The nanobody covered a patch of the 5-hydroxyisourate hydrolase from Candidatus Kentron sp. LFY made of exposed strands and neighboring loops, where hydrophobic side chains lay among charged ones. Nothing was measured: all structures and outcomes came from computational prediction.

Target sequence: MSSISLHVLDTTEGAPASGLLVTLKLLAEPSRGGVLICQEITDADGRIRELLPQGGQGGLYHISIAPRDHSWPFYPNIEFEIMVDEDRHHHIPLVLSRYGFFSACMPS

Starting nanobody: EVQLVESGGGLVQAGGFLRLSCELRGSTFDGVIMAWFRQAPGKEREFVAGMLYEAYSEEFVKGRFTISRDNAKSTVYLQMSSLKPEDTAIYFCARPKRKKMSVSNGEYAYWGRGTQVTVSS

Predicted structure:
Amino acid sequence: MSSISLHVLDTTEGAPASGLLVTLKLLAEPSRGGVLICQEITDADGRIRELLPQGGQGGLYHISIAPRDHSWPFYPNIEFEIMVDEDRHHHIPLVLSRYGFFSACMPS
Amino acid sequence: EVQLVESGGGLVQAGGFLRLSCELRGSTFDGVIMAWFRQAPGKEREFVAGMLYEAYSEEFVKGRFTISRDNAKSTVYLQMSSLKPEDTAIYFCARPKRKKMSVSNGEYAYWGRGTQVTVSS
């Protein structure tokens, strides 16, 4: 049983990135189709604590993150795929700057 | 007290149209996300369509069902077209626990009583 949480920080503003639209899909193959799992909005701390609540399946997921107002001038949308391990929690940090972003997950 | 009131179900022939309505009572509608689920006899309740900021509908109804909202009436609609006998089910509207639209029914805090849709051949 797997889970996913997300935390977005915007270093351009020096603040958590609240109000972002996040879309989670489960994929059968990399970069192909997918079935919607959920869409959720980052909270005031820039977090989604249970993007995939505990009890989720392991597998290939696609994550899309974008501001609702299209306010990110260089990265209008950030998307990536992750392989989610069985029976682990995956905390996904995303640090955004004007011309870069960084993420590094250590499943627990 | 938050209430969800569905209406607009009924009997219709295959190929026909129906518009379901879900009125939110006892809460401010602005910013509220709503979803439609359905449950056919002997089946589990399944996600059909939802709206967080933009409309989304599942593949099995893609192009046939459209979700929309009227903020002035605190109402979400499910416009159903090209109806098929396999669309026969009780249709429920649901309000999520948080600003989240999910295919999982466990993510929803409030449910309507449901409205029956029956599609005859």

Residues were numbered sequentially along each chain, without an antibody numbering scheme. Initially, the binder's CDR3 ran along the target strand from Ile37 to Ile41, pairing backbone to backbone, while CDR2 packed alongside. Each step made substitutions in the reference, the best binder so far, beginning with this one.

## Step 1: L52Y, Y53E, K99I, S102P

In CDR2, Leu52 had packed against target Leu21, Gln39, Glu40 and Ile41, and Tyr53 against Ile41 and Arg68, hydrogen bonding to the latter. In CDR3, Lys99 had paired with target Ile41, and Ser102 had hydrogen bonded to the Ile37 backbone. The prediction for these substitutions was strongly unfavorable. No reliable pose emerged; crowding by tyrosine or backbone restriction by proline might have contributed.

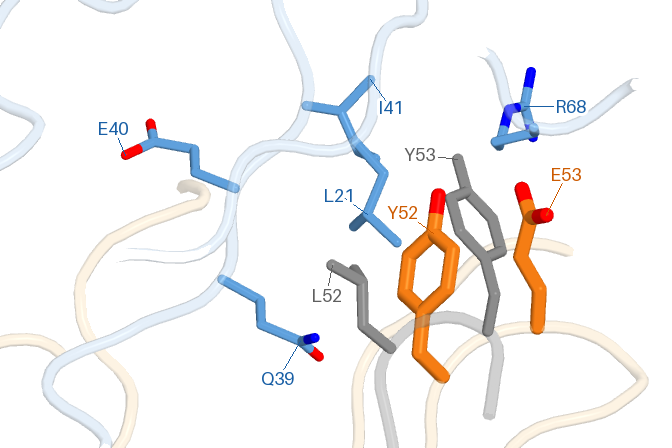
L52Y and Y53E laid onto the reference pose, with old side chains gray, new ones orange, and target Leu21, Gln39, Glu40, Ile41 and Arg68 blue. Only one of the repeated predictions is pictured each time, with dashes for its possible hydrogen bonds; the text counts only contacts that most of the models share.

## Step 2: M101Y, V103I

CDR3's Met101 and Val103 had packed against target Gln39 and Ile37, respectively, and paired with their backbones. With these substitutions, predicted binding got much worse. The binder could not be placed confidently, perhaps because bulkier side chains disturbed the strand pairing.

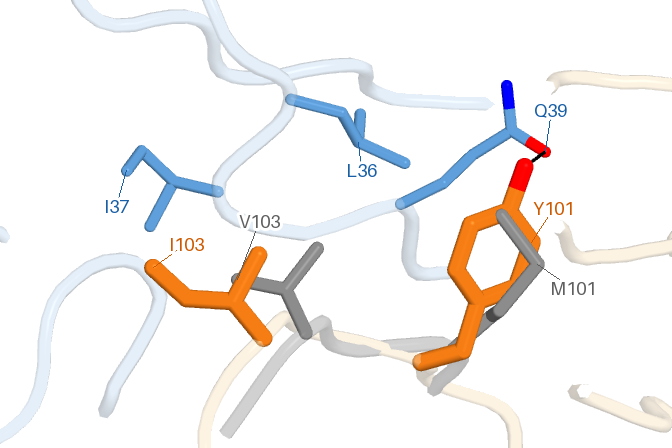
M101Y and V103I near target Leu36, Ile37 and Gln39.

## Step 3: R98S, S102D

Arg98 in CDR3 had formed a salt bridge with target Glu40, and Ser102 a hydrogen bond to target Ile37. Against the reference, the variant's modelled hold was looser. The pose shifted, Ser98 made no lasting contact, and Asp102 only grazed target Pro53. Removing positive charge and adding negative charge probably suited this acidic area poorly.

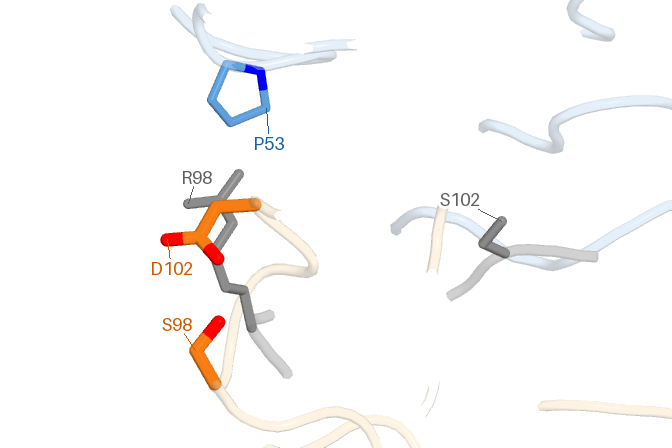
S102D and R98S near target Pro53, with the reference laid onto the new pose.

## Step 4: K100V, M101I

CDR3's Lys100 had packed on target Cys38 and Glu40, formed a salt bridge with Glu40, and hydrogen bonded to the Glu50 and Leu51 backbones. Met101 had lain against target Gln39. Predicted affinity was lost as a result of the pair. Val100 retained only Glu40 packing, Ile101 only its backbone bond, and Lys99 let go of target Ile41. New contacts from binder Phe47 and Tyr56 apparently could not replace lysine's polar network.

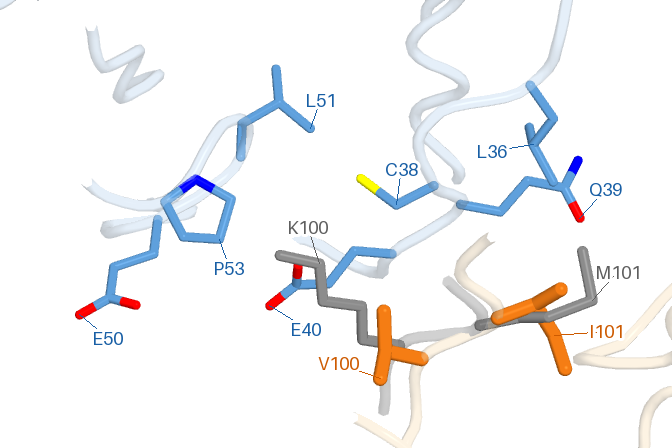
K100V and M101I near target Cys38, Gln39, Glu40, Glu50 and Leu51.

## Step 5: R98H, K100I

Arg98 and Lys100 had supplied both salt bridges to target Glu40. The computed effect was highly unfavorable. No dependable pose remained, plausibly because neither isoleucine nor a mostly neutral histidine could balance the carboxylate.

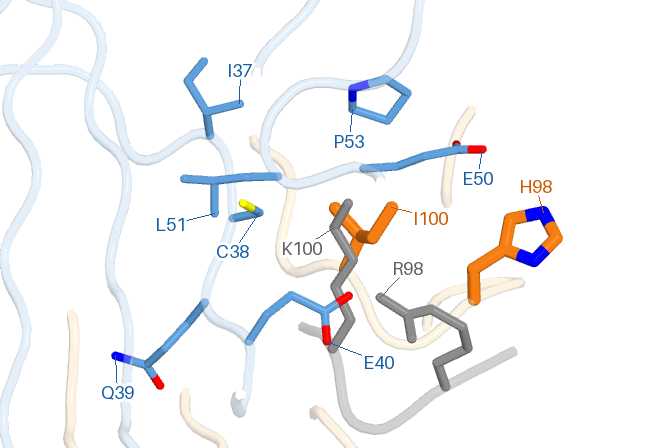
K100I and R98H near target Cys38, Glu40, Glu50 and Leu51.

## Step 6: Y56K, R98S, S102V, E107Q

Tyr56 in CDR2 had rested on target Leu36, while CDR3's Arg98, Ser102 and Glu107 had met target Glu40, Ile37 and, faintly, Pro53. Here, predicted binding became far worse. The placement was uncertain; losing the Arg98 salt bridge was one possible cause among several.

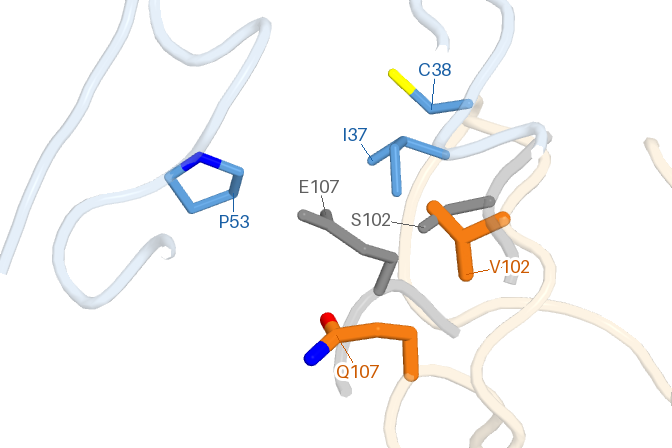
S102V and E107Q near target Ile37, Cys38 and Pro53.

## Step 7: Y53H, R98Y

Tyr53 had contacted target Ile41 and Arg68, and Arg98 target Glu40. The variant was predicted to grip less firmly than the reference. His53 packed on target Leu21 and Arg68 but lost Ile41 and the hydrogen bond, while Tyr98 found no steady partner. Either the smaller ring or the missing charge could have been responsible.

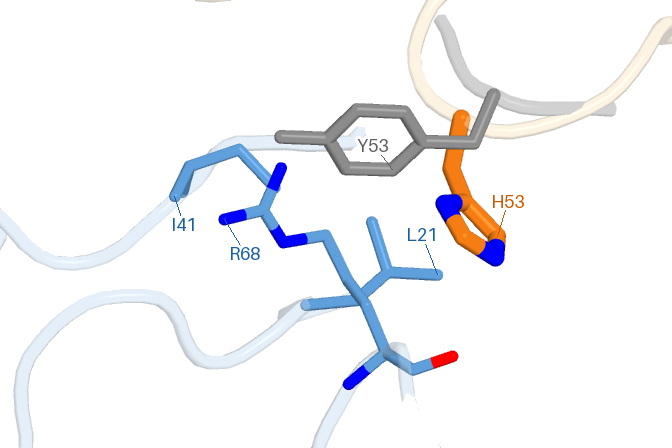
Y53H near target Leu21, Ile41 and Arg68.

## Step 8: Y53F, K100Y

Tyr53 had hydrogen bonded to target Arg68, and Lys100 had linked target Glu40, Glu50 and Leu51. Much predicted affinity was lost through these substitutions. The complex was poorly defined. Phenylalanine lacked the hydroxyl, and tyrosine probably could not imitate lysine's flexible, charged reach.

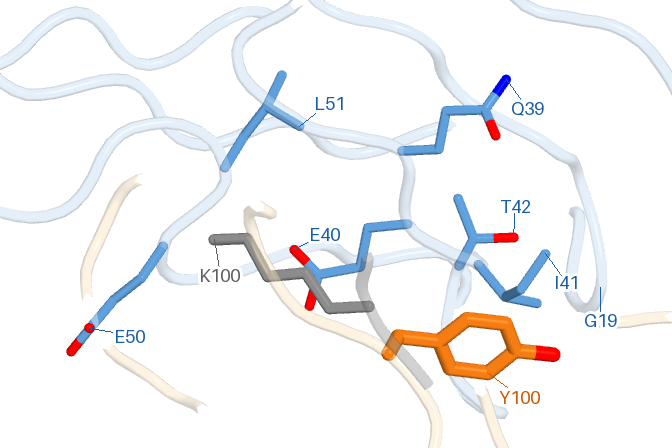
K100Y laid onto the reference pose near target Glu40, Glu50 and Leu51.

## Step 9: Y53F, S102W

Tyr53 had hydrogen bonded to target Arg68, and Ser102 to the target's Ile37 backbone. This combination was modelled as very unfavorable. No convincing pose was found. Tryptophan may have crowded the strand, although the missing Tyr53 hydroxyl could also have mattered.

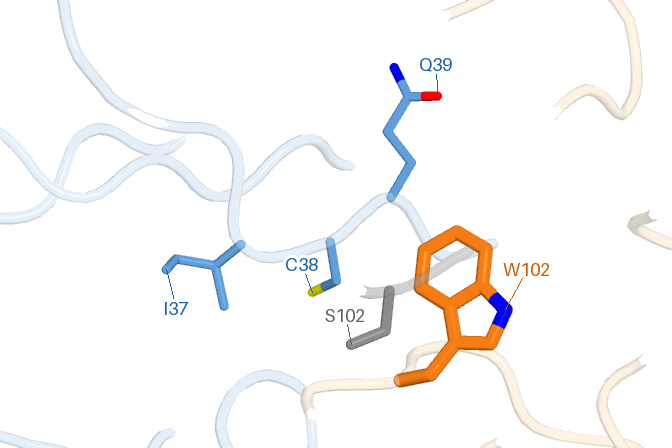
S102W laid onto the reference pose near target Ile37, Cys38 and Gln39.

## Step 10: K100R, E107L

Lys100 had reached target Cys38, Glu40, Glu50 and Leu51, whereas Glu107 had just brushed target Pro53. For this pair, expected binding got much worse. Yet Arg100 preserved lysine's contacts and added Pro53. Leu107 had no steady partner, Lys99 stopped packing on target Ile41, and binder Phe47 reached target Leu36. These small changes did not explain so large a decline.

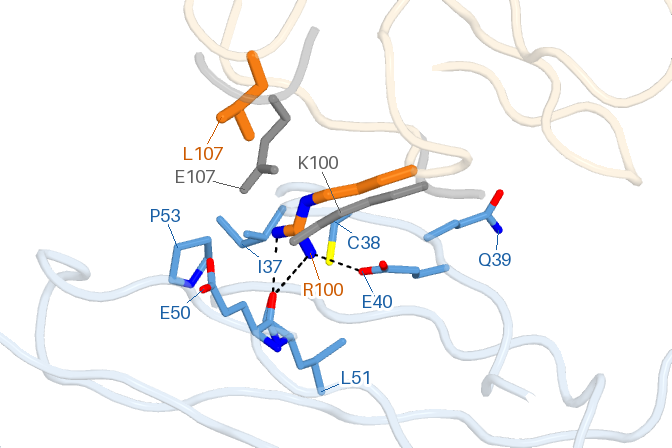
K100R and E107L near target Cys38, Glu40, Glu50, Leu51 and Pro53.

## Step 11: K99V, K100R, V103L, E107F

Lys99 and Val103 had paired with target Ile41 and Ile37, Lys100 had bridged to target Glu40, and Glu107 had skimmed target Pro53. Relative to the reference, the predicted hold was far looser. Without a trustworthy pose, the cause stayed unclear, though both ends of the paired stretch had changed.

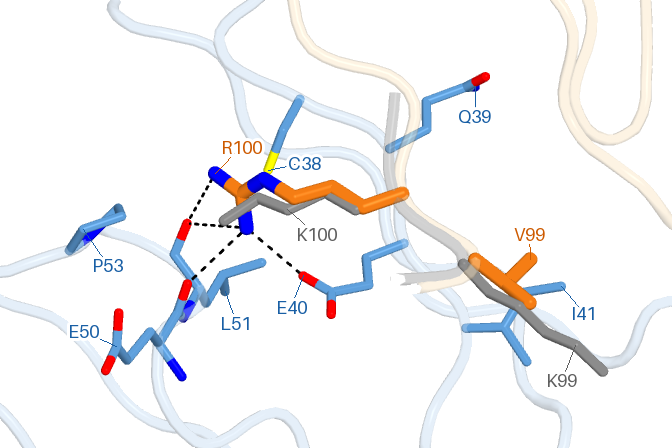
K100R and K99V near target Cys38, Glu40 and Ile41.

## Step 12: Y53D, Y56F, R98K, K100L

Tyr53 had covered target Ile41 and Arg68, Tyr56 had touched target Leu36, and Arg98 and Lys100 had shared target Glu40. These substitutions cost a great deal of predicted affinity. The binder had no well-supported position. Keeping a positive charge at 98 apparently could not offset the other changes.

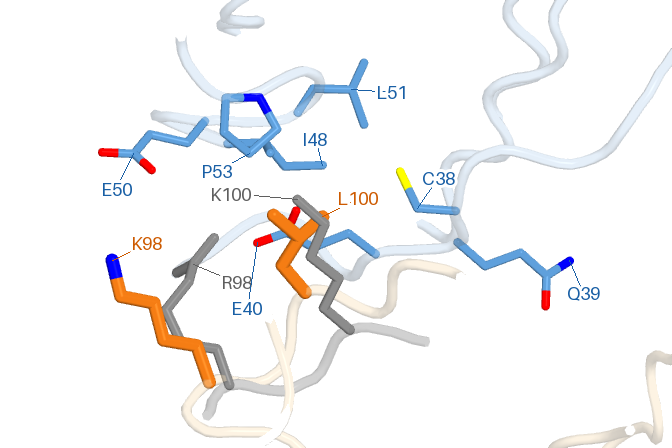
K100L and R98K laid onto the reference pose near target Glu40, Glu50 and Leu51.

## Step 13: Y56F, S104V

Tyr56 had packed on target Leu36; Ser104 in CDR3 had no steady contact. The prediction was unfavorable. Phe56 kept Leu36 and added target Gln39, and Val104 stayed unengaged, so the contacts offered no explanation. The starting design remained the reference.

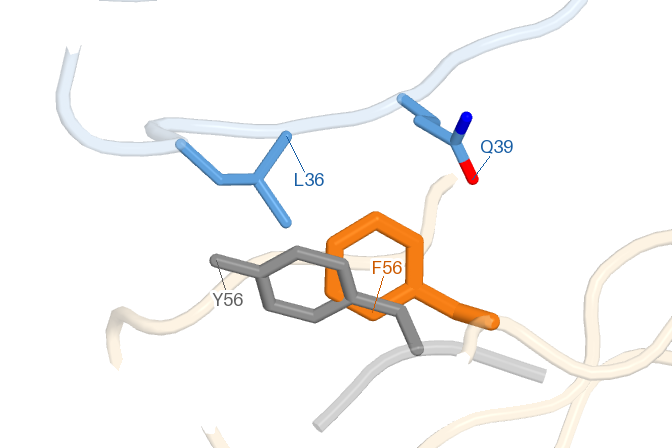
Y56F near target Leu36 and Gln39.

## Step 14: G31D, Y53W

Gly31 in CDR1 had no steady contact, while Tyr53 had packed on target Ile41 and hydrogen bonded to target Arg68. With this pair, predicted binding got better, and the variant became the reference. Trp53 lost the hydrogen bond but spanned target Leu21, Ile41 and Arg68. Its broader ring may have helped, even as binder Arg69 came near the like-charged target Arg68. Asp31 made no lasting contact, but an indirect contribution remained possible.

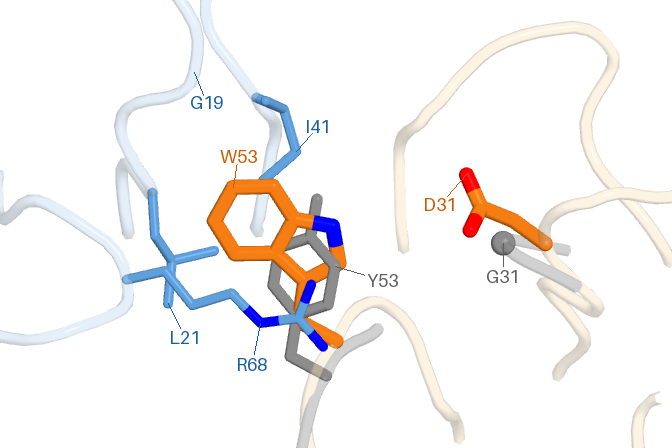
Y53W and G31D with target Gly19, Leu21, Ile41 and Arg68.

## Step 15: A55P, Y56L, S57Y, M101L

CDR2's Ala55 and Ser57 had no steady contacts, Tyr56 had touched target Leu36, and Met101 had packed and paired with target Gln39. The modelled hold was firmer than the reference's, and all four substitutions were kept.

Leu56 packed on target Leu36 and Gln39, Leu101 kept only the backbone bond, and Pro55 and Tyr57 remained unengaged. Binder Phe47, Glu54 and Arg98 gained packing on target Leu36, Leu21 and Glu40, respectively, while Trp53 left Leu21. Phe56 had reached the same partners as Leu56 in a weaker design, so the benefit may have come from a wider settling of the loops, perhaps aided by proline's rigidity.

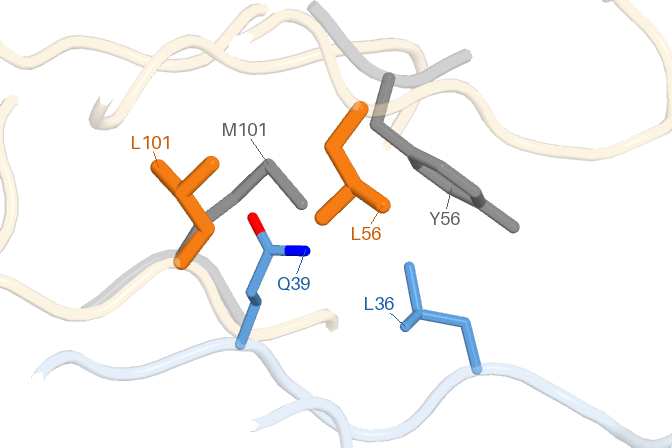
M101L and Y56L near target Leu36 and Gln39.

## Step 16: W53Y, N105T

Trp53 had by now packed on target Gly19, Ile41 and Arg68; Asn105 in CDR3 had no steady contact. Predicted affinity was gained, and both substitutions were retained. Tyr53 kept those partners, recovered target Leu21 and hydrogen bonded to the Gly19 backbone, a bond the original tyrosine had lacked. The altered surroundings may have suited tyrosine better, though Thr105, also without steady contact, could have contributed.

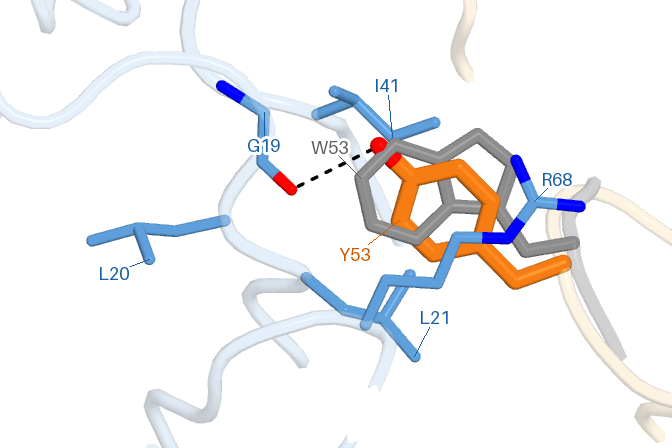
W53Y near target Gly19, Leu21, Ile41 and Arg68.

## What the predictions favored

The best design came from step 16 and carried G31D, A55P, Y56L, S57Y, M101L and N105T. Its interface was confidently modelled, and it was predicted to be far better than the start.

Final nanobody: EVQLVESGGGLVQAGGFLRLSCELRGSTFDDVIMAWFRQAPGKEREFVAGMLYEPLYEEFVKGRFTISRDNAKSTVYLQMSSLKPEDTAIYFCARPKRKKLSVSTGEYAYWGRGTQVTVSS

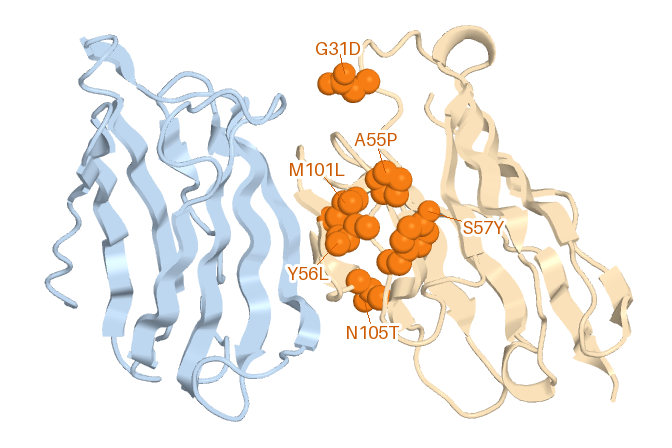
The whole final complex, with the target pale blue, the binder pale orange, and side chains differing from the start as orange spheres.

The predictions favored a CDR3 that paired with the target's edge, through Lys99 to Ile41, Leu101 to Gln39 and Val103 to Ile37. They also favored long, positive side chains, specifically Arg98 and Lys100, bridging to target Glu40 and bonding to the backbone of the Glu50 loop. Every variant altering either fared worse, though always with other substitutions present.

Beside that strand, the preferred binder offered hydrophobic packing: Leu52 over target Leu21 and Ile41, and Leu56 and framework Phe47 against target Leu36. Position 53 did best with a large aromatic ring able to donate a hydrogen bond, ultimately tyrosine between target Gly19, Leu21, Ile41 and Arg68.

The combinations to avoid, by these predictions, removed the positive charges facing target Glu40, made binder position 53 acidic, or replaced the small Ser102 or Val103 with bulkier residues.